Substitutions in a minibinder against RanGAP1

The target was the GTPase activating protein RanGAP1 from Endopterygota.

Target sequence: MSNFDLNTLTSALGEAPAKTGVTFLGKALKWETEAGAKELIDAIDACSSLQFLNLEGNTLGVEAAQGIAKALEKHPELKEALWKDLFTGRMKTEIPIALKAMGQGMITAGAQLTVLDCSDNALGPNGMTGLVDLLQSTACYTLQKFLRSYQRA

Starting binder: MKRRRKITLKLSGEDGSLELRVENPNPEDAEQEFQIALNALKKVRQDKGYDDIEVIDEFEDEDEDE

Folding the sequences together gives this model.
Amino acid sequence: MSNFDLNTLTSALGEAPAKTGVTFLGKALKWETEAGAKELIDAIDACSSLQFLNLEGNTLGVEAAQGIAKALEKHPELKEALWKDLFTGRMKTEIPIALKAMGQGMITAGAQLTVLDCSDNALGPNGMTGLVDLLQSTACYTLQKFLRSYQRA
Amino acid sequence: MKRRRKITLKLSGEDGSLELRVENPNPEDAEQEFQIALNALKKVRQDKGYDDIEVIDEFEDEDEDE
């Protein structure tokens, strides 16, 4: 137990109870560049115990993904990557590139993920190839849930 | 009917499971996505010496709201 406990960090970031992390759930932000993702990157950098990262309900481009991934390199403690509905409106050729960048950041960090949720993204087999390096790395050795549910009318 | 696939990977000598859930309305895409993820997840565990990996396919809808 430290003087930087979950309540202190959670209050600063407005996060859900029980874990310290960063959420941008449902903000409908369009992260195109590293500079455009500055608010998110700053939040990641400020979180000393990043247990989860919830980006659900925003869109992520390749250049922004590379910048976010660089910030993630400092967080070996990351356990839950919650990237549901993160590529709406993106070209299917850019999705695997962005996912590979995000994955490489977590591999470099030495993260040991327990949850990876990529649901509600139009991945297909080609999009899934962006996750292969991550899934076969030691970062996913402790994975308990890989979720990829996609329904399209 | 195949709506949902759940995989449980069991590690020799210890409690360890991985829920691998891949759903796609296109059944060929669902199978390819599933195999890509399964093969990658098996590889890292085989590299760490977990050769006794049991894969249990479930092909019915399951309530995942626990």

Every structure and binding outcome below came from a computed prediction of the interface, not from measurement.

Step 1. Binder glutamate 23 went to proline and leucine 41 to valine. Glu23 had made backbone hydrogen bonds with target Arg148 and Tyr150 and bonded to Ser149, while Leu41 touched target Leu135. The predicted interface was far worse than that of the starting design, which was kept. No reliable pose emerged. Proline lacks an amide hydrogen and may have broken the strand pairing, though neither substitution was tested alone.

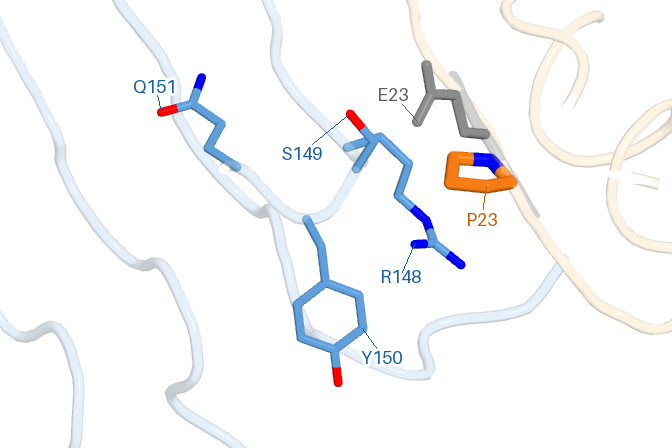
Binder glutamate 23 (gray) to proline (orange), with target Arg148, Ser149, Tyr150 and Gln151 in blue. The close-ups each come from a single predicted structure, whose polar contacts are dashed; the text follows the consensus of the predictions, so the two can differ.

Step 2. Binder glutamate 23 went to serine and valine 44 to histidine. Glu23 had paired with the target strand, and helical Val44 lay against target Gln136, Ser137 and Tyr141. With both applied, predicted binding was enhanced, and this became the working design. Ser23 kept the backbone pairing and the bond to target Ser149, His44 rested on target Tyr141, and binder Arg4 reached target Gln151. A small hydroxyl apparently sufficed at 23, and histidine's ring may have suited the tyrosine, but the credit could not be divided.

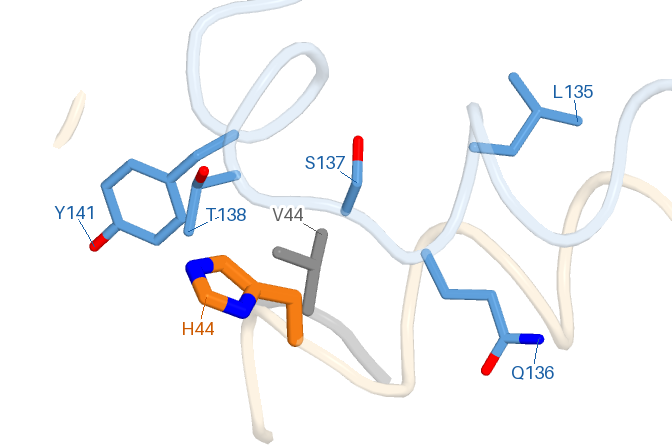
Valine 44 to histidine, with target Gln136, Ser137 and Tyr141.

Step 3. Binder leucine 11 went to alanine and glutamate 19 to isoleucine. Leu11 had no lasting target contact; Glu19 paired through its backbone with target Gln144 and Phe146. The substitutions boosted predicted affinity and were carried forward. Ala11 stayed off the interface. Ile19 kept the pairing and leaned on target Lys145, while binder His44 gained target Leu143. Isoleucine favors strands and may have suited the lysine's hydrocarbon stem, although Ala11 could have contributed indirectly.

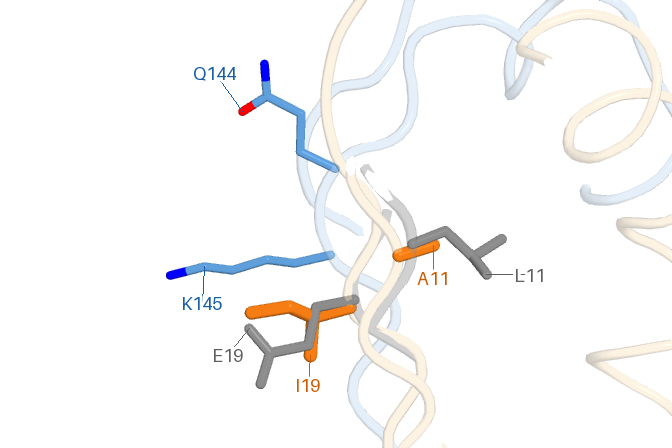
Glutamate 19 to isoleucine and leucine 11 to alanine, with target Gln144 and Lys145.

Step 4. Binder valine 22, which touched target Arg148, went to isoleucine, and glutamate 66, which had no stable partner, to aspartate. The computed verdict was a greatly impaired binder. Ile22 added target Phe146 and Asp66 remained free, but binder His44 lost target Leu143 and a hydrogen bond to the target Cys140 backbone. Those losses may have mattered, though the contacts did not show which substitution caused them.

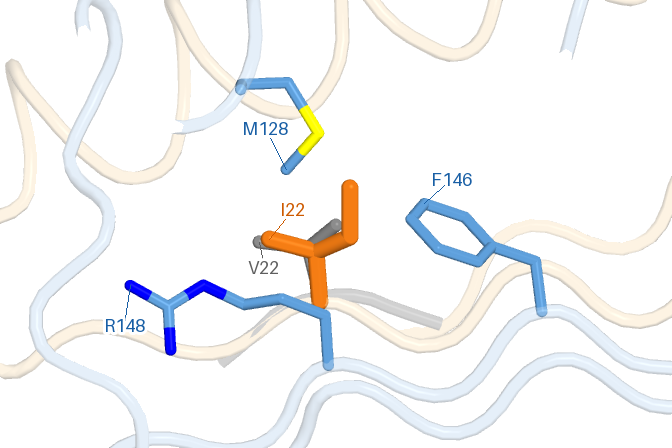
Valine 22 to isoleucine, with target Met128, Phe146 and Arg148.

Step 5. Binder arginine 4 went to glutamate and leucine 41 to proline. Arg4 had hydrogen-bonded to target Ser149 and Gln151, and Leu41 sat against target Leu135. In modelled binding, the pair made the binder far inferior to the working design. Glu4 only grazed target Tyr150 and Gln151, while Pro41 still met Leu135. Lost hydrogen bonds and proline strain within the helix were both plausible causes.

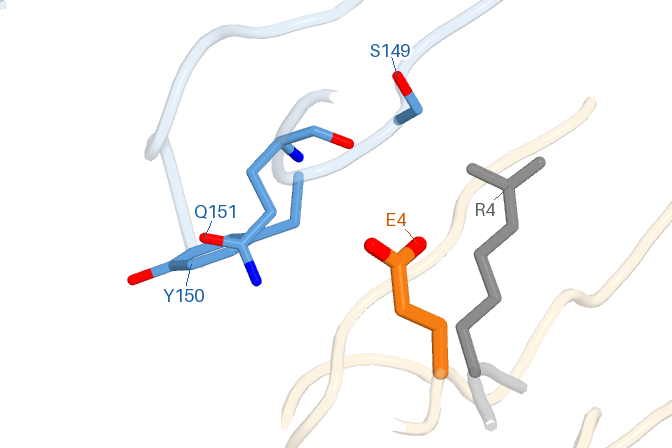
Arginine 4 to glutamate, with target Ser149, Tyr150 and Gln151.

Step 6. Binder glutamate 33 went to proline and the unengaged glutamate 66 to aspartate. Glu33 had formed a salt bridge with target Arg148, bonded to the target Gly124 backbone and touched target Pro125 and Met128. Much weaker binding was computed, with no dependable placement of the binder. Proline could supply neither polar interaction and probably disturbed the helix, although Asp66 could have shared the blame.

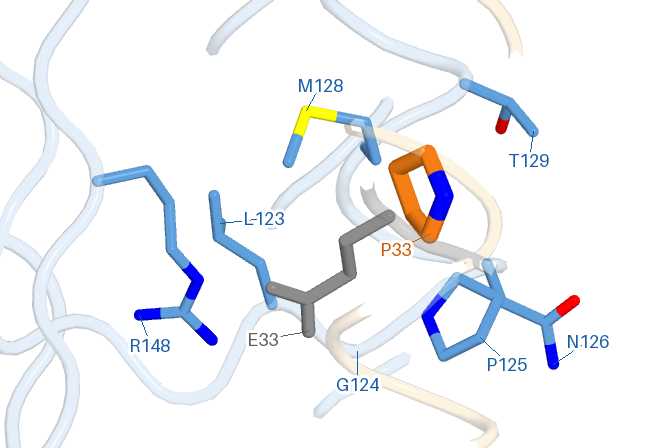
Glutamate 33 to proline, laid onto the earlier design's pose, with target Gly124, Pro125, Met128 and Arg148.

Step 7. Binder valine 22 went to glutamate and histidine 44 to leucine. Val22 had touched target Arg148; His44 bonded to the target Cys140 backbone and contacted Tyr141 and Leu143. The predicted interface was far worse than that of the working design. Glu22 formed a salt bridge with Arg148, but binder Glu33 lost its packing there, and Leu44 retained only Tyr141. The two glutamates may have competed for one arginine, and leucine's side chain could not replace histidine's hydrogen bond.

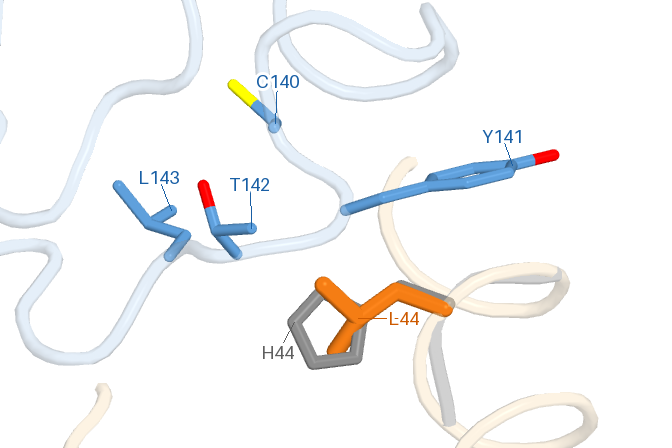
Histidine 44 to leucine, with target Cys140, Tyr141 and Leu143.

Step 8. Binder aspartate 29 went to glycine and alanine 40 to isoleucine. Both sat in the helix, Asp29 against target Pro125 and Ala40 against target Val132 and Leu135. With these applied, predicted binding was sharply reduced. The pose was too uncertain to read contacts from. Glycine may have loosened the helix, or isoleucine may have crowded a space suited to a methyl group.

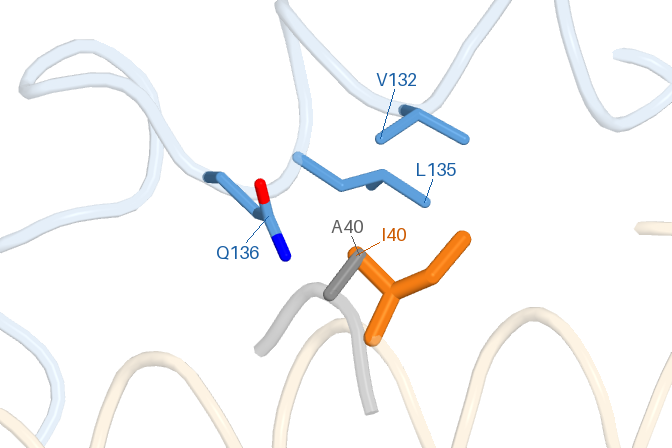
Alanine 40 to isoleucine, with target Val132, Leu135 and Gln136.

Step 9. Binder valine 22, beside target Arg148, went to isoleucine, and aspartate 52, off the interface, to asparagine. The substitutions left predicted affinity about the same and were not carried forward. Ile22 again reached target Phe146 as well as Arg148, and Asn52 found no partner. Isoleucine therefore seemed tolerated, which cast suspicion on Asp66 in step 4, although no direct contact explained such an effect.

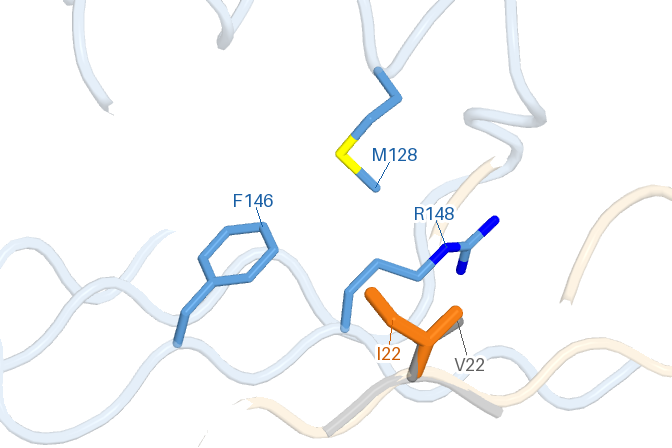
Valine 22 to isoleucine, shown with target Met128, Phe146 and Arg148.

Step 10. Binder aspartate 29, which lay on target Pro125, went to glutamate, and the free terminal glutamate 66 to aspartate. The predicted verdict was a severely impaired binder. Glu29 still touched Pro125 and Asp66 stayed unengaged, but the pose shifted, with binder His44 trading target Cys140 and Leu143 for Gln136. The longer side chain may have nudged the helix, though Asp66 again clouded the reading.

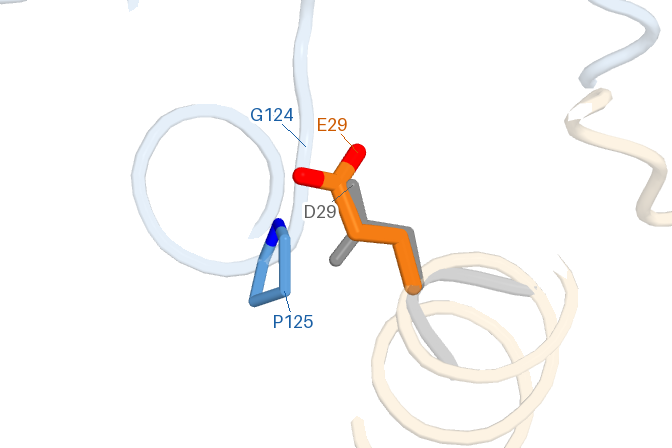
Aspartate 29 to glutamate, with target Gly124 and Pro125.

Step 11. Binder alanine 37 went to valine and glutamate 62 to threonine. Ala37 had touched target Phe146, and the Glu62 backbone bonded to target Gln151. For binding, the variant was predicted to be far inferior to the working design. Val37 added target Met128 and Leu135, and Thr62 lost the bond. Binder Ala40 let go of target Val132, and His44 of target Cys140 and Leu143. Extra bulk at 37 may have propped the helix away from its other contacts.

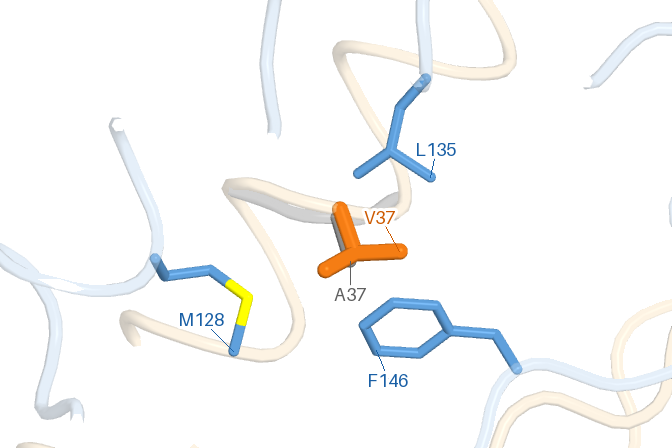
Alanine 37 to valine, with target Met128, Leu135 and Phe146.

Step 12. Binder serine 17 went to asparagine and leucine 18 to isoleucine. Ser17 had only brushed target Leu143 and Gln144, whereas Leu18 rested against Gln144. The computation gave much weaker binding. Both new residues merely skimmed those two target residues, and binder His44 lost target Cys140 and Leu143. Branching nearer the backbone at 18 may have fitted this end of the strand poorly, but its effect was not isolated.

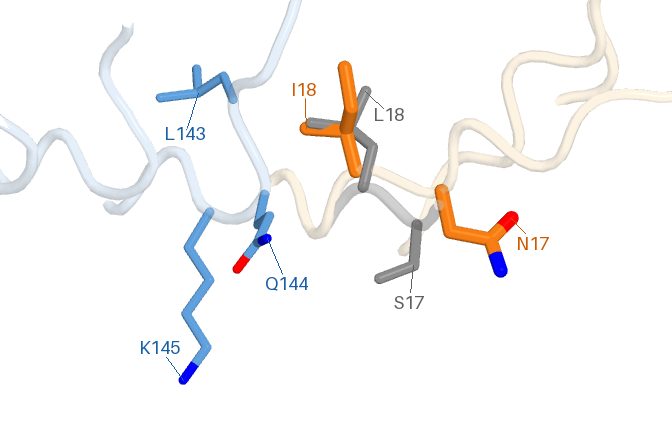
Leucine 18 to isoleucine and serine 17 to asparagine, with target Leu143, Gln144 and Lys145.

Step 13. Binder arginine 21 went to leucine and serine 23 to tyrosine. Their backbones had paired with target Phe146, Arg148 and Tyr150, and Ser23 also bonded to target Ser149. The interface was predicted to be far worse than that of the working design. The pairing survived, Leu21 met target Leu147, and Tyr23 spread across target Ser149 to Gln151. This added packing apparently failed to repay the loss of the Ser149 bond and of binder His44's contact with target Leu143.

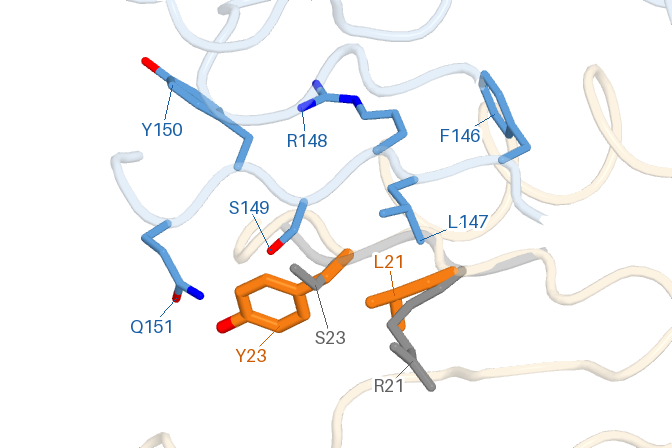
Serine 23 to tyrosine and arginine 21 to leucine, with target Phe146 through Gln151.

Step 14. Binder glutamate 33, the partner of target Arg148 and Gly124, went to lysine, and the unpartnered glutamate 66 to aspartate. With both applied, modelled binding was greatly reduced. The binder took a different pose, with Lys33 bonded to the target Leu123 backbone, the salt bridge gone and Asp66 still free. A positive charge near Arg148 was probably unfavorable, whatever Asp66 contributed.

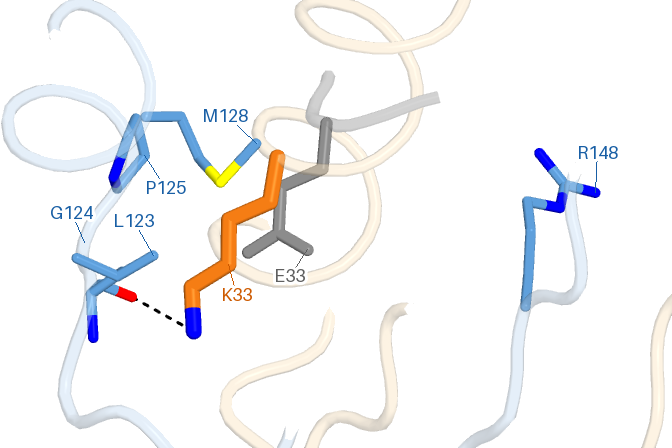
Glutamate 33 to lysine, with target Leu123, Gly124, Met128 and Arg148.

Step 15. Binder leucine 20 went to alanine and glutamate 62 to tryptophan. Leu20 had lain against target Phe146, and Glu62 made its backbone bond to target Gln151. The substitutions compromised predicted affinity. Ala20 still touched Phe146, while Trp62 leaned on Gln151 without the bond. Alanine presumably covered less of the aromatic ring, and the missing bond may have added to the cost.

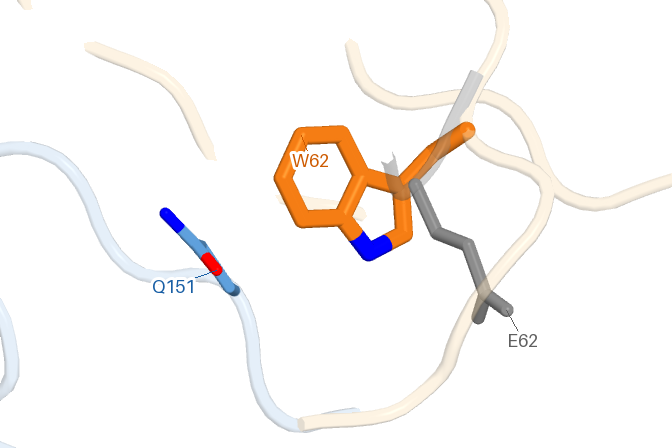
Glutamate 62 to tryptophan, with target Gln151.

Step 16. Binder glutamate 33 went to aspartate and isoleucine 36 to phenylalanine. Both had contacted target Pro125 and Met128, with Glu33 also linking target Gly124 and Arg148. The modelled verdict was a heavily impaired binder. No trustworthy pose was obtained. Aspartate kept the charge but may have been too short to reach both partners, and phenylalanine may have been too bulky.

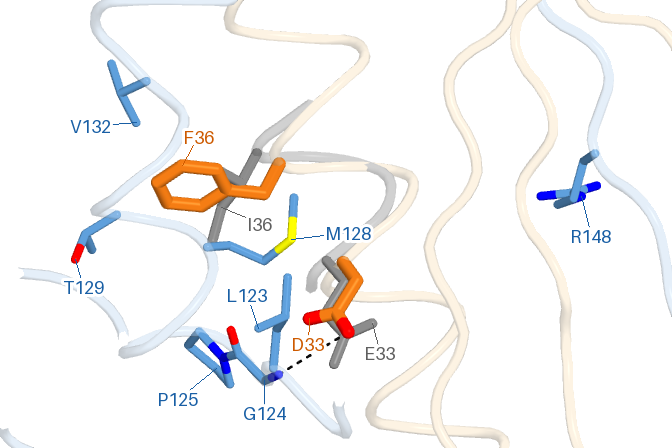
Glutamate 33 to aspartate and isoleucine 36 to phenylalanine, with target Gly124, Pro125, Met128 and Arg148.

Step 17. Binder arginine 4 went to leucine and alanine 40 to threonine. Arg4 had bonded to target Ser149 and Gln151; Ala40 faced target Val132 and Leu135. Expected binding was far inferior to that of the working design. Leu4 touched only target Tyr150, Thr40 added target Gln136, and binder Ser23 lost its backbone bond with Tyr150. The strand pairing may have frayed without arginine, and threonine may have suited the hydrophobic patch poorly.

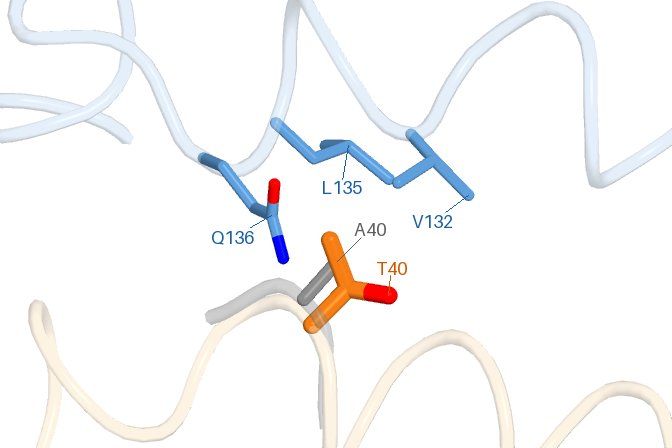
Alanine 40 to threonine, with target Val132, Leu135 and Gln136.

Step 18. Binder arginine 4 went to tyrosine and lysine 48 to tyrosine. Arg4 had held target Ser149 and Gln151, and Lys48 lay along target Tyr141. Far weaker binding was computed. Tyr4 made only glancing contact with target Ser149 and Arg152, Tyr48 stayed on Tyr141, and binder His44 lost target Leu143. Like glutamate and leucine, tyrosine failed to reproduce the hydrogen bonds at 4, a plausible shared cause that was never isolated.

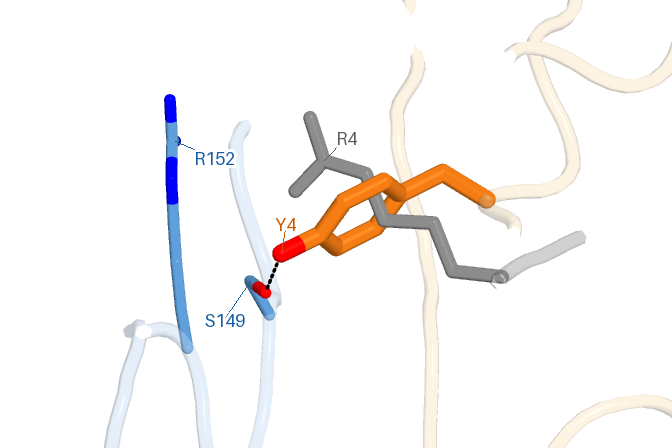
Arginine 4 to tyrosine, with the old binder laid onto the new pose beside target Ser149 and Arg152.

The best design was that of step 3, predicted to bind far better than the start. It carried leucine 11 to alanine, glutamate 19 to isoleucine, glutamate 23 to serine and valine 44 to histidine.

Final binder: MKRRRKITLKASGEDGSLILRVSNPNPEDAEQEFQIALNALKKHRQDKGYDDIEVIDEFEDEDEDE

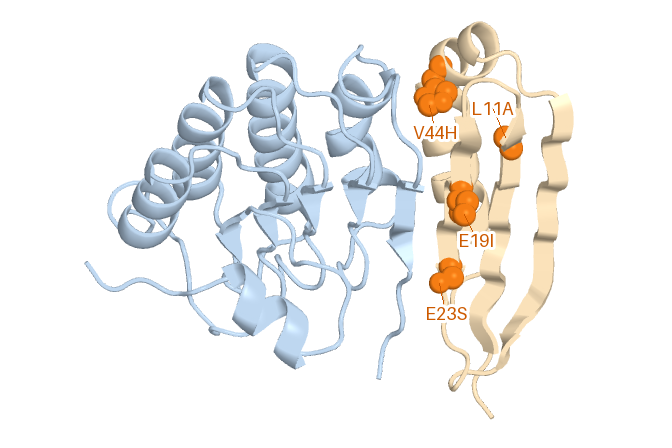
The final complex, with the target pale blue, the binder pale orange and side chains that differ from the start as orange spheres.

Because substitutions came in pairs, preferences at single positions remained inferences. The predictions favored a binder strand whose residues 19, 21 and 23 paired with the target backbone from Gln144 to Tyr150. That strand did best with isoleucine at 19 against target Lys145, leucine at 20 against target Phe146, valine or isoleucine at 22, and a small hydrogen-bonding side chain at 23. Binder Arg4 and the Glu62 backbone supplied further bonds around target Gln151.

On the binder helix, the predictions favored glutamate at 33 between target Gly124 and Arg148, aliphatic side chains at 36 and 41, alanines at 37 and 40, and histidine at 44 against target Cys140, Tyr141 and Leu143. They disfavored variants with proline in the strand or helix, a shortened or reversed charge at 33, added bulk at 37 or 40, or packing gained at the expense of hydrogen bonds. For reasons the contacts did not explain, they also disfavored every variant with aspartate at 66.